Mutating an antibody against the S1 motif of ribosomal protein bS1

The surface covered by this antibody Fv ran across several strands and their adjoining loops, mixing hydrophobic side chains with exposed backbone and charged residues. It belonged to the S1 motif domain of small ribosomal subunit protein bS1 from Rhodopseudomonas palustris. Every structure and every shift in binding described here was computed, and none was checked by measurement.

The target: NEKVFGVIFNQVKGGFTVDLDGAVAFLPRSQVDIRPIRDVAPLMNNSQPFQILKMDRRRGNIVVSRR

The starting antibody: VH: EVQLVESGGGLVRPGRSLRLSCTVSGFTSRFSLTSWVRQAPGKGLEWISFIRKFGSDVTKEYAASVKGRFTISRDDSKNIAYLQMNSLKTEDTAVYYCTRAEVTFTEDTPLMSFAVWGQGTTVTVSS VL: DIQMTQSPSSLSASVGDRVTITCRTSQDDDDSVAWYQQKPGKAPKLLIFDTDKLNTGVPSRFSGSGSGTVFTLTISSLQPEDFAAYYCQQSYGYPGTFGQGTRLEIK

The two are predicted to dock like this:
Amino acid sequence: NEKVFGVIFNQVKGGFTVDLDGAVAFLPRSQVDIRPIRDVAPLMNNSQPFQILKMDRRRGNIVVSRR
Amino acid sequence: EVQLVESGGGLVRPGRSLRLSCTVSGFTSRFSLTSWVRQAPGKGLEWISFIRKFGSDVTKEYAASVKGRFTISRDDSKNIAYLQMNSLKTEDTAVYYCTRAEVTFTEDTPLMSFAVWGQGTTVTVSS
Amino acid sequence: DIQMTQSPSSLSASVGDRVTITCRTSQDDDDSVAWYQQKPGKAPKLLIFDTDKLNTGVPSRFSGSGSGTVFTLTISSLQPEDFAAYYCQQSYGYPGTFGQGTRLEIK
């Protein structure tokens, strides 16, 4: 629902993990860009804006998009 | 690396209160979730509480065995987490560990594991 | 709440043996486990997360597997330092429920 800044730091099944400065979120591979991206290395370890798609504070289930 | 040191354990009588502290050092931005796990003498591990902060959101959860009696909190300015234990019972006798959870994902499913543990502090509740 | 049941509750084995510890969850599908080692008087140590992923610094003789409701920890060739208690933990969301433990002793 809202825009936050984060850093992509690891690759996992189906996407990536993003450090939101206090929580870890999931970035689906389809949500990295509107176009397919084969090399994500330039995007890693840099602060970037993300939009929160889903948030369950109790379970820590946070899903973000970079699109 | 993240390091955790517990303190505040001791011998107390049933019905009394005790506050445990967990001092956190090291880089912790990805490990914002602090948890307490206890182990009664000769018994297994029992998760009892966690606290997580994300922006202005603070989430606290408790195991049924301690809900209503224990309160978890943290003071970020001192990098300390606390477990306030009220109305202590003899069955609360245990070694109390402070932990930091790592969160990762498999697809959109979050997975938590307790990656960093303190050395534990012992609480004995007896008459 | 998810219940985690380990078997066996205790096990005697010799250095060099292959051992397997089983953890069963009360709910199937979408589950994953972590495994911990605990030596007497010490805090637990994370061995395996997400069912089969080895934590940094853990010897490769440790491995995990499983799906659905049944998960295993295997030690391919026991070393003297492996005699300890082992716990599985349900790792999906909060809170992580632990199994009751398996004590691995020297024969």

Residues were numbered sequentially along each chain, without an antibody numbering scheme. Each variant was built on the best design so far, the incumbent, and compared with it.

Against the target, heavy-chain Ser29→Asn and Asp57→Tyr made for a worse predicted binder. In CDR-H1, Ser29 had hydrogen-bonded to target Asp19, while in CDR-H2, Asp57 had formed a salt bridge with target Arg57. The variant could not be placed reliably, so its contacts were unknown. Removing the acid opposite an arginine was a plausible cost, though either mutation could have been responsible.

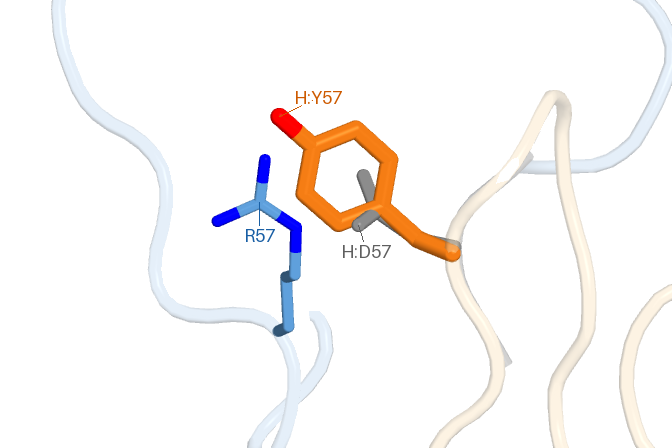
Heavy-chain Asp57→Tyr, overlaid on the earlier pose near target Arg57, with the old side chain gray, the new one orange and the target blue. Only one of the repeated predictions is pictured each time, with dashes for its possible hydrogen bonds; the text goes by what most predictions agree on, which may be fewer bonds.

Owing to heavy-chain Phe105→Ile and light-chain Tyr94→Val, the modelled complex weakened sharply. Phe105, in CDR-H3, had rested on target Val24, Ala25 and Phe26, whereas Tyr94, in CDR-L3, had only grazed target Arg58 and Arg59. No dependable pose emerged. A branched isoleucine may have covered that strand less well than a flat ring, but it was not tested alone.

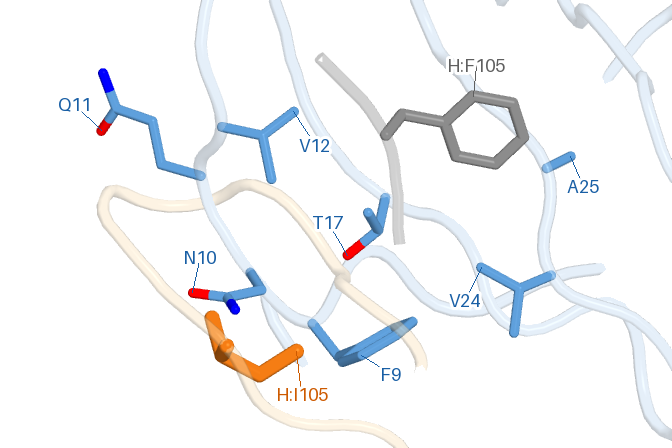
Heavy-chain Phe105→Ile, overlaid on the earlier pose near target Val24 and Ala25.

Heavy-chain Phe54→Trp — predicted call: better. This CDR-H2 phenylalanine had sat against target Leu20, Ala23, Ile52, Met55 and Ile62. Tryptophan kept those neighbours, reached target Val4 and Gly22, and hydrogen-bonded to the backbone of target Leu20, although heavy-chain Pro110 lost touch with target Gly60. The larger ring probably filled the hydrophobic patch more fully while supplying a donor that phenylalanine lacks. This variant became the incumbent.

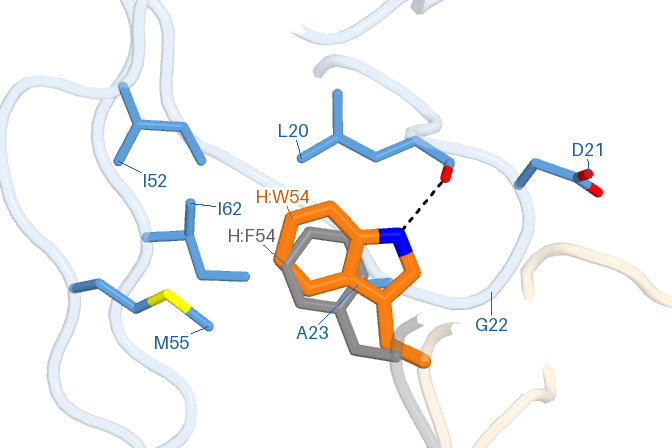
Heavy-chain Phe54→Trp among target Leu20, Ala23, Ile52, Met55 and Ile62.

Against the target, heavy-chain Ser32→His and light-chain Gly93→Tyr made for a much worse binder in the prediction. Ser32 had hydrogen-bonded to the backbone of target Gly22, and Gly93 had brushed target Arg59. Both mutations put rings where there had been little or no side chain. Crowding was a reasonable guess, but there was no trustworthy pose to confirm it.

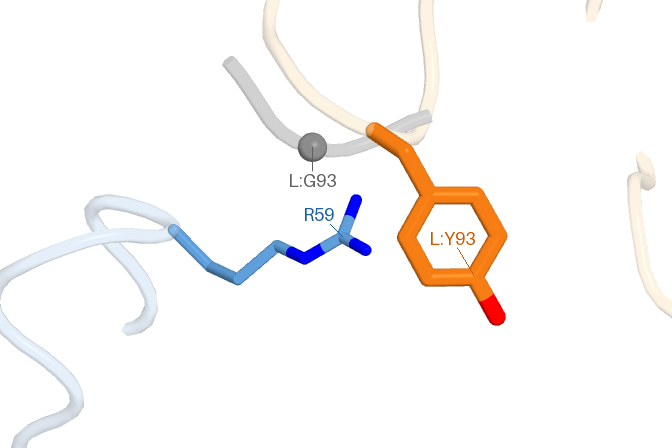
Light-chain Gly93→Tyr, overlaid on the earlier pose near target Arg59.

Owing to heavy-chain Arg30→Tyr and Thr106→Tyr, the complex was predicted to weaken greatly. Arg30 had leaned on target Phe9, and Thr106 had made glancing contact with target Lys13. Rigid rings may have fitted poorly in place of a flexible arginine and a small threonine, but the placement was too uncertain to tell.

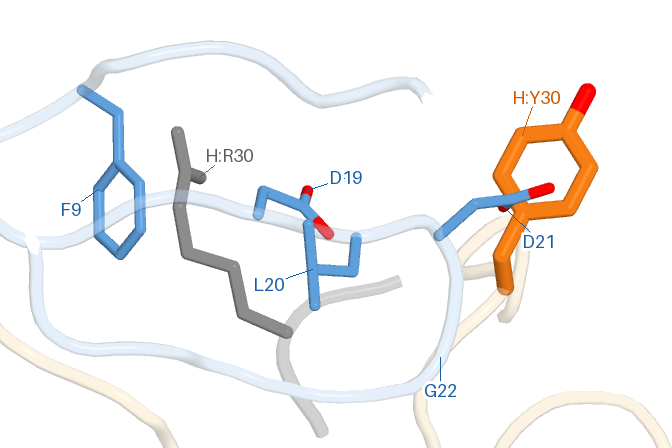
Heavy-chain Arg30→Tyr, overlaid on the earlier pose near target Phe9 and Asp19.

Heavy-chain Pro110→Glu — computed call: far worse. The CDR-H3 proline had lain against target Asn61, and with glutamate the antibody found no convincing position. As the only mutation, it accounted for the loss, perhaps because a charged group was costly to bury where a nonpolar one had sat.

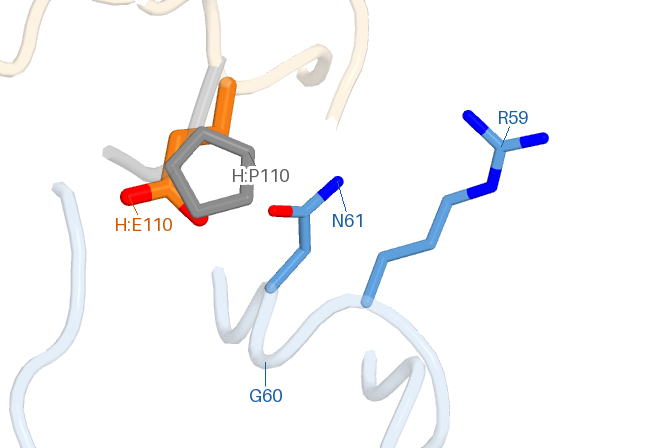
Heavy-chain Pro110→Glu beside target Arg59, Gly60 and Asn61.

Against the target, heavy-chain Asp108→Asn and Pro110→Asp made for a far poorer predicted binder. Asp108 had touched target Phe26, and Pro110 target Asn61. The new contacts could not be read with confidence. The result echoed the previous acid at position 110, although the asparagine's share remained unknown.

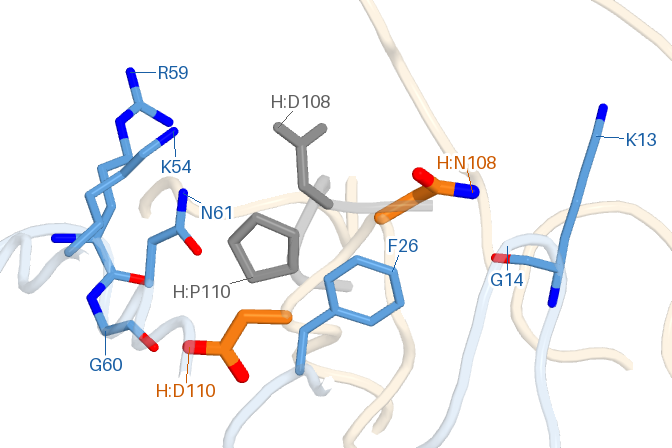
Heavy-chain Asp108→Asn and Pro110→Asp, overlaid on the earlier pose near target Phe26, Gly60 and Asn61.

Owing to heavy-chain Phe105→Tyr and Glu107→Asn, the modelled complex strengthened. Tyr105 stayed on target Val24, Ala25 and Phe26, added Asn61, and hydrogen-bonded to the backbones of target Val24 and Ile62. Asn107 gave up the glutamate's packing and salt bridge with target Lys13 but kept the backbone-to-backbone hydrogen bond, and heavy-chain Thr106 settled against that lysine. A ring of similar size with an added hydroxyl looked well suited to the exposed backbone, though neither mutation was isolated. Both were carried forward.

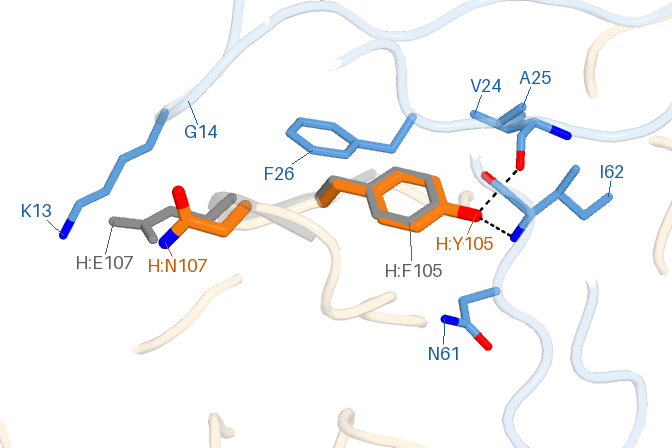
Heavy-chain Phe105→Tyr and Glu107→Asn with target Lys13, Val24, Phe26 and Ile62.

Heavy-chain Gly55→Arg and light-chain Tyr94→Thr — predicted call: better. Gly55 had made no lasting contact, but arginine reached out from CDR-H2 to form a salt bridge with target Glu2. Thr94, like the tyrosine, only skimmed the target's Arg58 loop, while heavy-chain Thr109 gained a hydrogen bond to target Arg59. The new charge pair was the most visible explanation, but the credit could not be divided. Both mutations joined the incumbent.

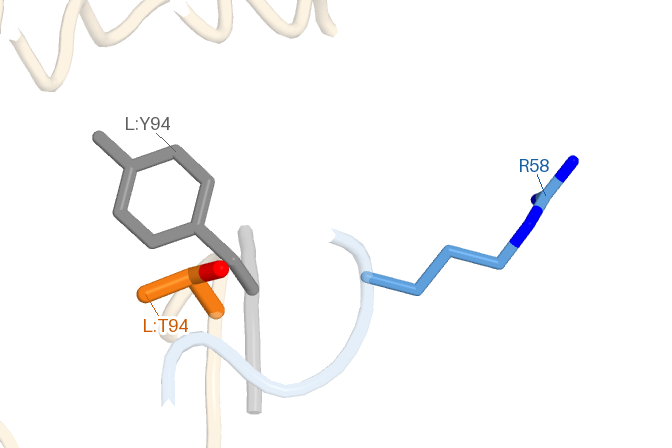
Light-chain Tyr94→Thr beside target Arg58.

Against the target, heavy-chain Asp108→Glu made for an essentially unchanged binder in the model. Glutamate kept the aspartate's contact with target Phe26 and its backbone hydrogen bond to target Asn61. Its extra length added contact with target Val63 and a salt bridge to target Lys54. The cost of desolvating and ordering a longer side chain may have cancelled those gains, and the incumbent stayed.

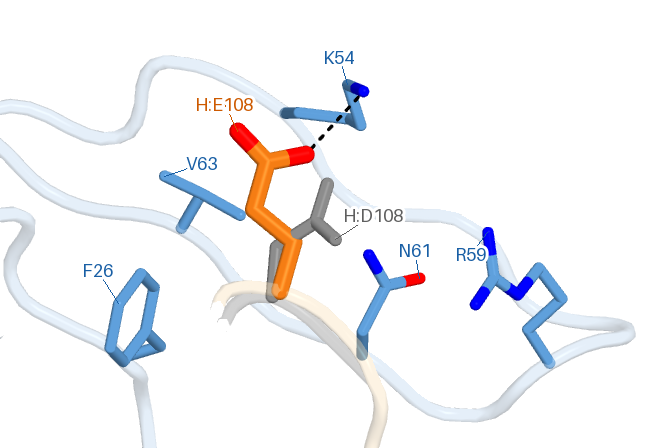
Heavy-chain Asp108→Glu with target Phe26, Lys54, Asn61 and Val63.

Owing to heavy-chain Lys53→Gly and Asn107→Met, the predicted complex weakened substantially. Lys53 had scarcely touched target Gly22, and glycine made no stable contact. Met107 retained the backbone bond to target Lys13 and packed against Lys13 and Gly14. The visible losses lay in CDR-H1, where heavy-chain Ser29 lost its hydrogen bonds to target Asp19 and Gly22, and heavy-chain Arg30 left target Phe9. Glycine may have loosened CDR-H2 and disturbed the neighbouring loop, though methionine could not be excluded.

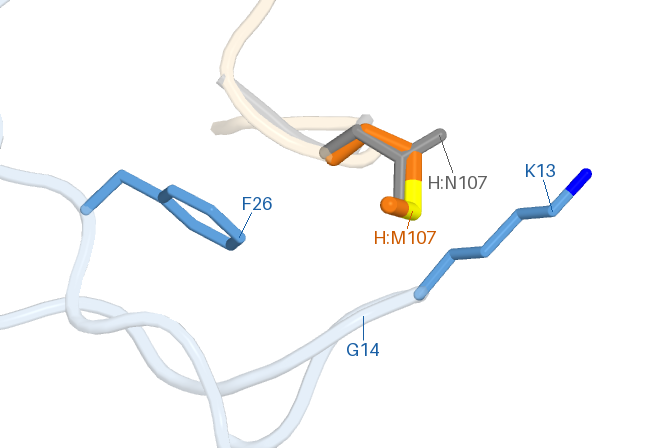
Heavy-chain Asn107→Met with target Lys13, Gly14 and Phe26.

Heavy-chain Phe31→Lys and Arg52→Phe — computed call: worse. Position 31, previously without a regular partner, gained a backbone-to-backbone hydrogen bond with target Gly22. Phe52 touched target Met55 but could not reproduce the arginine's hydrogen bond to the backbone of target Arg57. Heavy-chain Arg30 also lost its salt bridge with target Asp19. The new contacts apparently did not repay those polar losses.

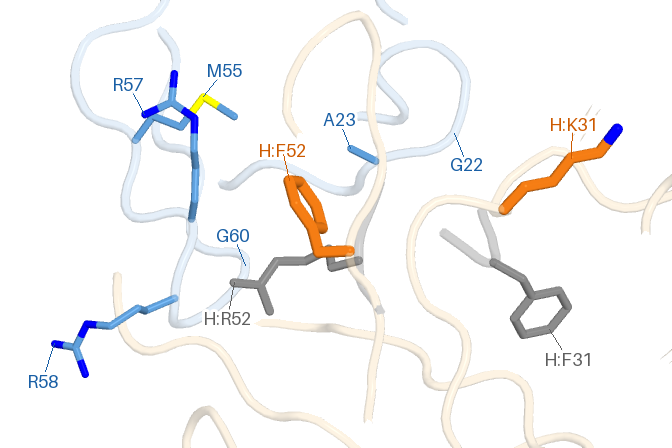
Heavy-chain Arg52→Phe and Phe31→Lys with target Gly22, Met55 and Arg57.

Against the target, heavy-chain Pro110→Leu and light-chain Asn55→Gln made for a binder predicted to be about the same. Leucine covered target Gly60 and Asn61 as proline had, and the CDR-L2 position stayed clear of the target. Heavy-chain Ser29 and Thr109 each shed a hydrogen bond without evident cost. Set beside the two acids, leucine suggested that position 110 needed nonpolar character more than the proline ring. Neither mutation was kept.

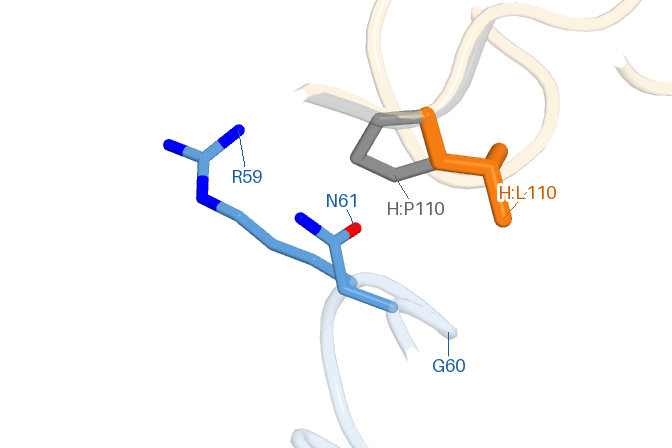
Heavy-chain Pro110→Leu beside target Arg59, Gly60 and Asn61.

Owing to heavy-chain Tyr105→Trp, the modelled complex weakened sharply. Tryptophan kept the hydrogen bond to target Val24 but lost the packing there, and it touched target Ile62 without bonding to its backbone. Nearby, heavy-chain Asp108 and Thr109 lost their hydrogen bonds to target Asn61 and Arg59. The wider ring, lacking a hydroxyl, probably fitted badly enough to shift the rest of CDR-H3.

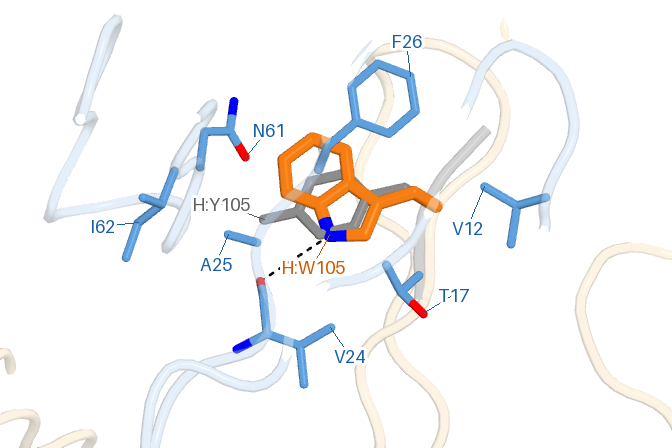
Heavy-chain Tyr105→Trp with target Val24, Phe26, Asn61 and Ile62.

Heavy-chain Leu33→Trp and Asp108→Glu — predicted call: no real difference. Leu33 had made no consistent contact, and tryptophan merely brushed target Gly60. Glu108 again reached target Lys54 and Val63, while heavy-chain Ser32 and Thr109 lost hydrogen bonds. Since glutamate alone had been neutral, the added bulk seemed to offer little, and the incumbent remained.

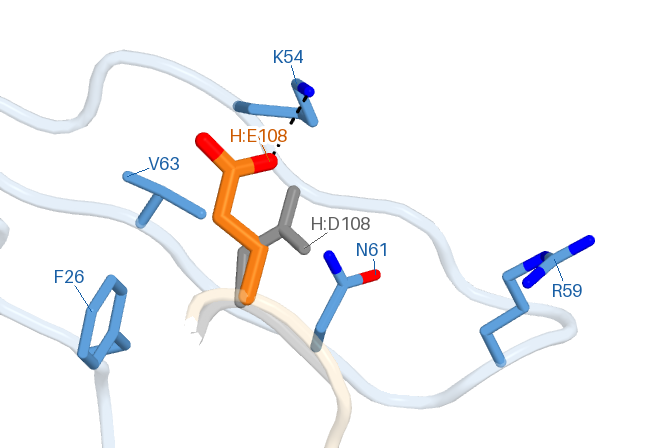
Heavy-chain Asp108→Glu with target Phe26, Lys54 and Val63.

Against the target, heavy-chain Phe31→Lys and Asp108→Glu made for a binder with much the same predicted strength. Lys31 only grazed target Gly22, and heavy-chain Ser29, Ser32 and Trp54 lost contacts with that glycine. Glu108 paired with target Lys54 but dropped the bond to target Asn61. Nothing was carried forward, but the tolerance of Lys31 here pointed to Arg52→Phe as the likelier cause of the earlier decline.

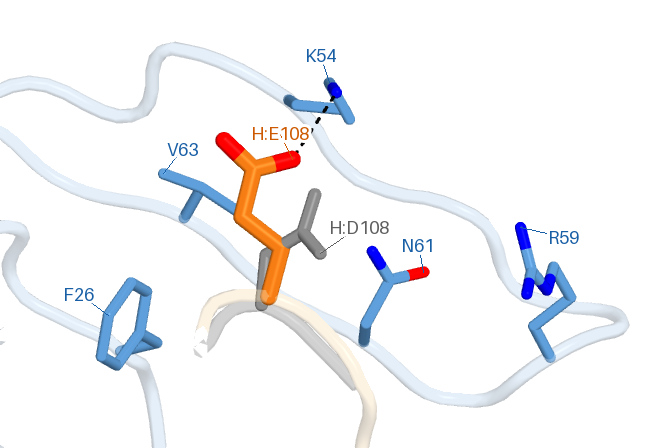
Heavy-chain Asp108→Glu near target Lys54, Arg59 and Asn61.

Owing to heavy-chain Leu33→Trp and Thr106→Ser, the modelled complex shifted little and held about as well as before. Trp33 found no persistent partner, and serine skimmed target Lys13 as threonine had. Heavy-chain Ser32 lost its bond to target Gly22. Both mutated positions appeared peripheral, and the incumbent stood.

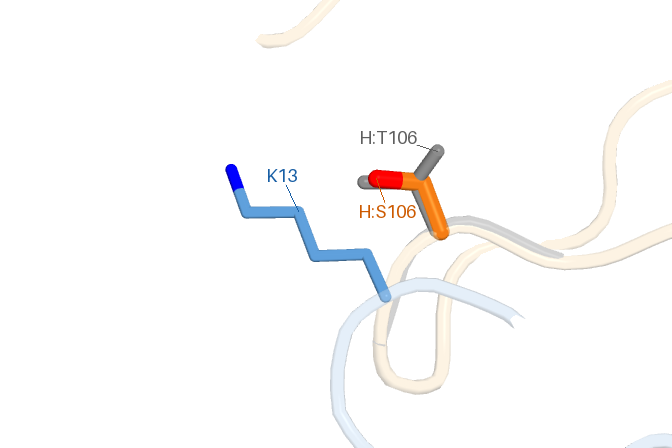
Heavy-chain Thr106→Ser beside target Lys13.

Heavy-chain Arg30→Glu and Tyr105→Arg — computed call: far worse. Arg30 had lain on target Phe9 and Val24 and formed a salt bridge with Asp19, so glutamate would have faced a like charge. Arginine at 105 replaced the ring that had covered target Val24 through Phe26. With no reliable pose, either change remained a plausible cause.

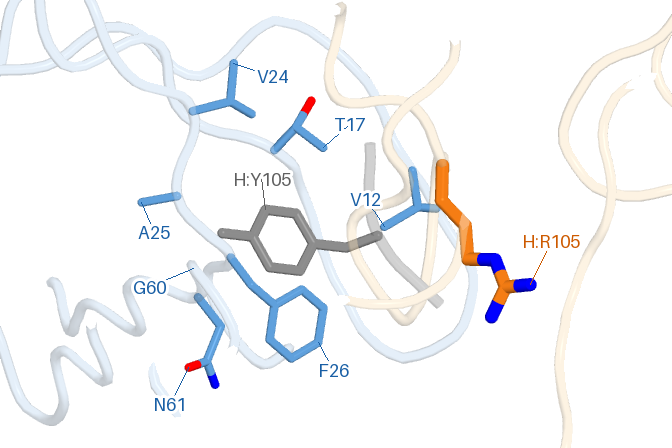
Heavy-chain Tyr105→Arg, overlaid on the earlier pose near target Val24, Phe26 and Asn61.

The best design overall carried heavy-chain Phe54→Trp, Gly55→Arg, Phe105→Tyr and Glu107→Asn, with light-chain Tyr94→Thr. It was predicted to bind far better than the start, although confidence in its interface was only moderate.

The final antibody: VH: EVQLVESGGGLVRPGRSLRLSCTVSGFTSRFSLTSWVRQAPGKGLEWISFIRKWRSDVTKEYAASVKGRFTISRDDSKNIAYLQMNSLKTEDTAVYYCTRAEVTYTNDTPLMSFAVWGQGTTVTVSS VL: DIQMTQSPSSLSASVGDRVTITCRTSQDDDDSVAWYQQKPGKAPKLLIFDTDKLNTGVPSRFSGSGSGTVFTLTISSLQPEDFAAYYCQQSYGTPGTFGQGTRLEIK

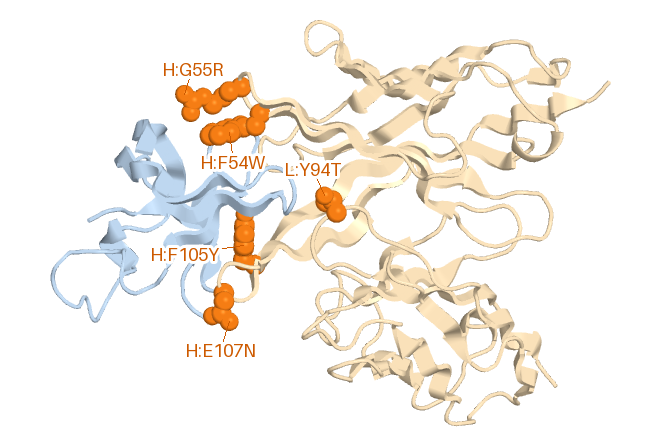
The whole final complex, with the target pale blue, the antibody pale orange and the side chains that differ from the start as orange spheres.

The predictions favored an interface carried by the heavy chain and anchored by two aromatic residues. Position 54 suited tryptophan, filling the patch around target Leu20, Ile52, Met55 and Ile62 while bonding to backbone. Position 105 suited a single ring over target Val24 through Phe26, with tyrosine in the best design. Around them, the favored heavy chain had arginines at 30 and 55 facing target Asp19 and Glu2, Arg52 and Asp57 engaging target Arg57, small serines at 29 and 32, and a nonpolar residue at 110. Support for most of those surrounding choices came from paired mutations and was less certain.

The clearest things to avoid, by the same predictions, were tryptophan at heavy-chain 105 and an acid at 110. Non-aromatic residues at 105, glycine at 53, and rings at 30, 32, 52 or 57 were also suspect, though none was tested alone. Either acid served at heavy-chain 108, where an extra salt bridge brought no predicted gain.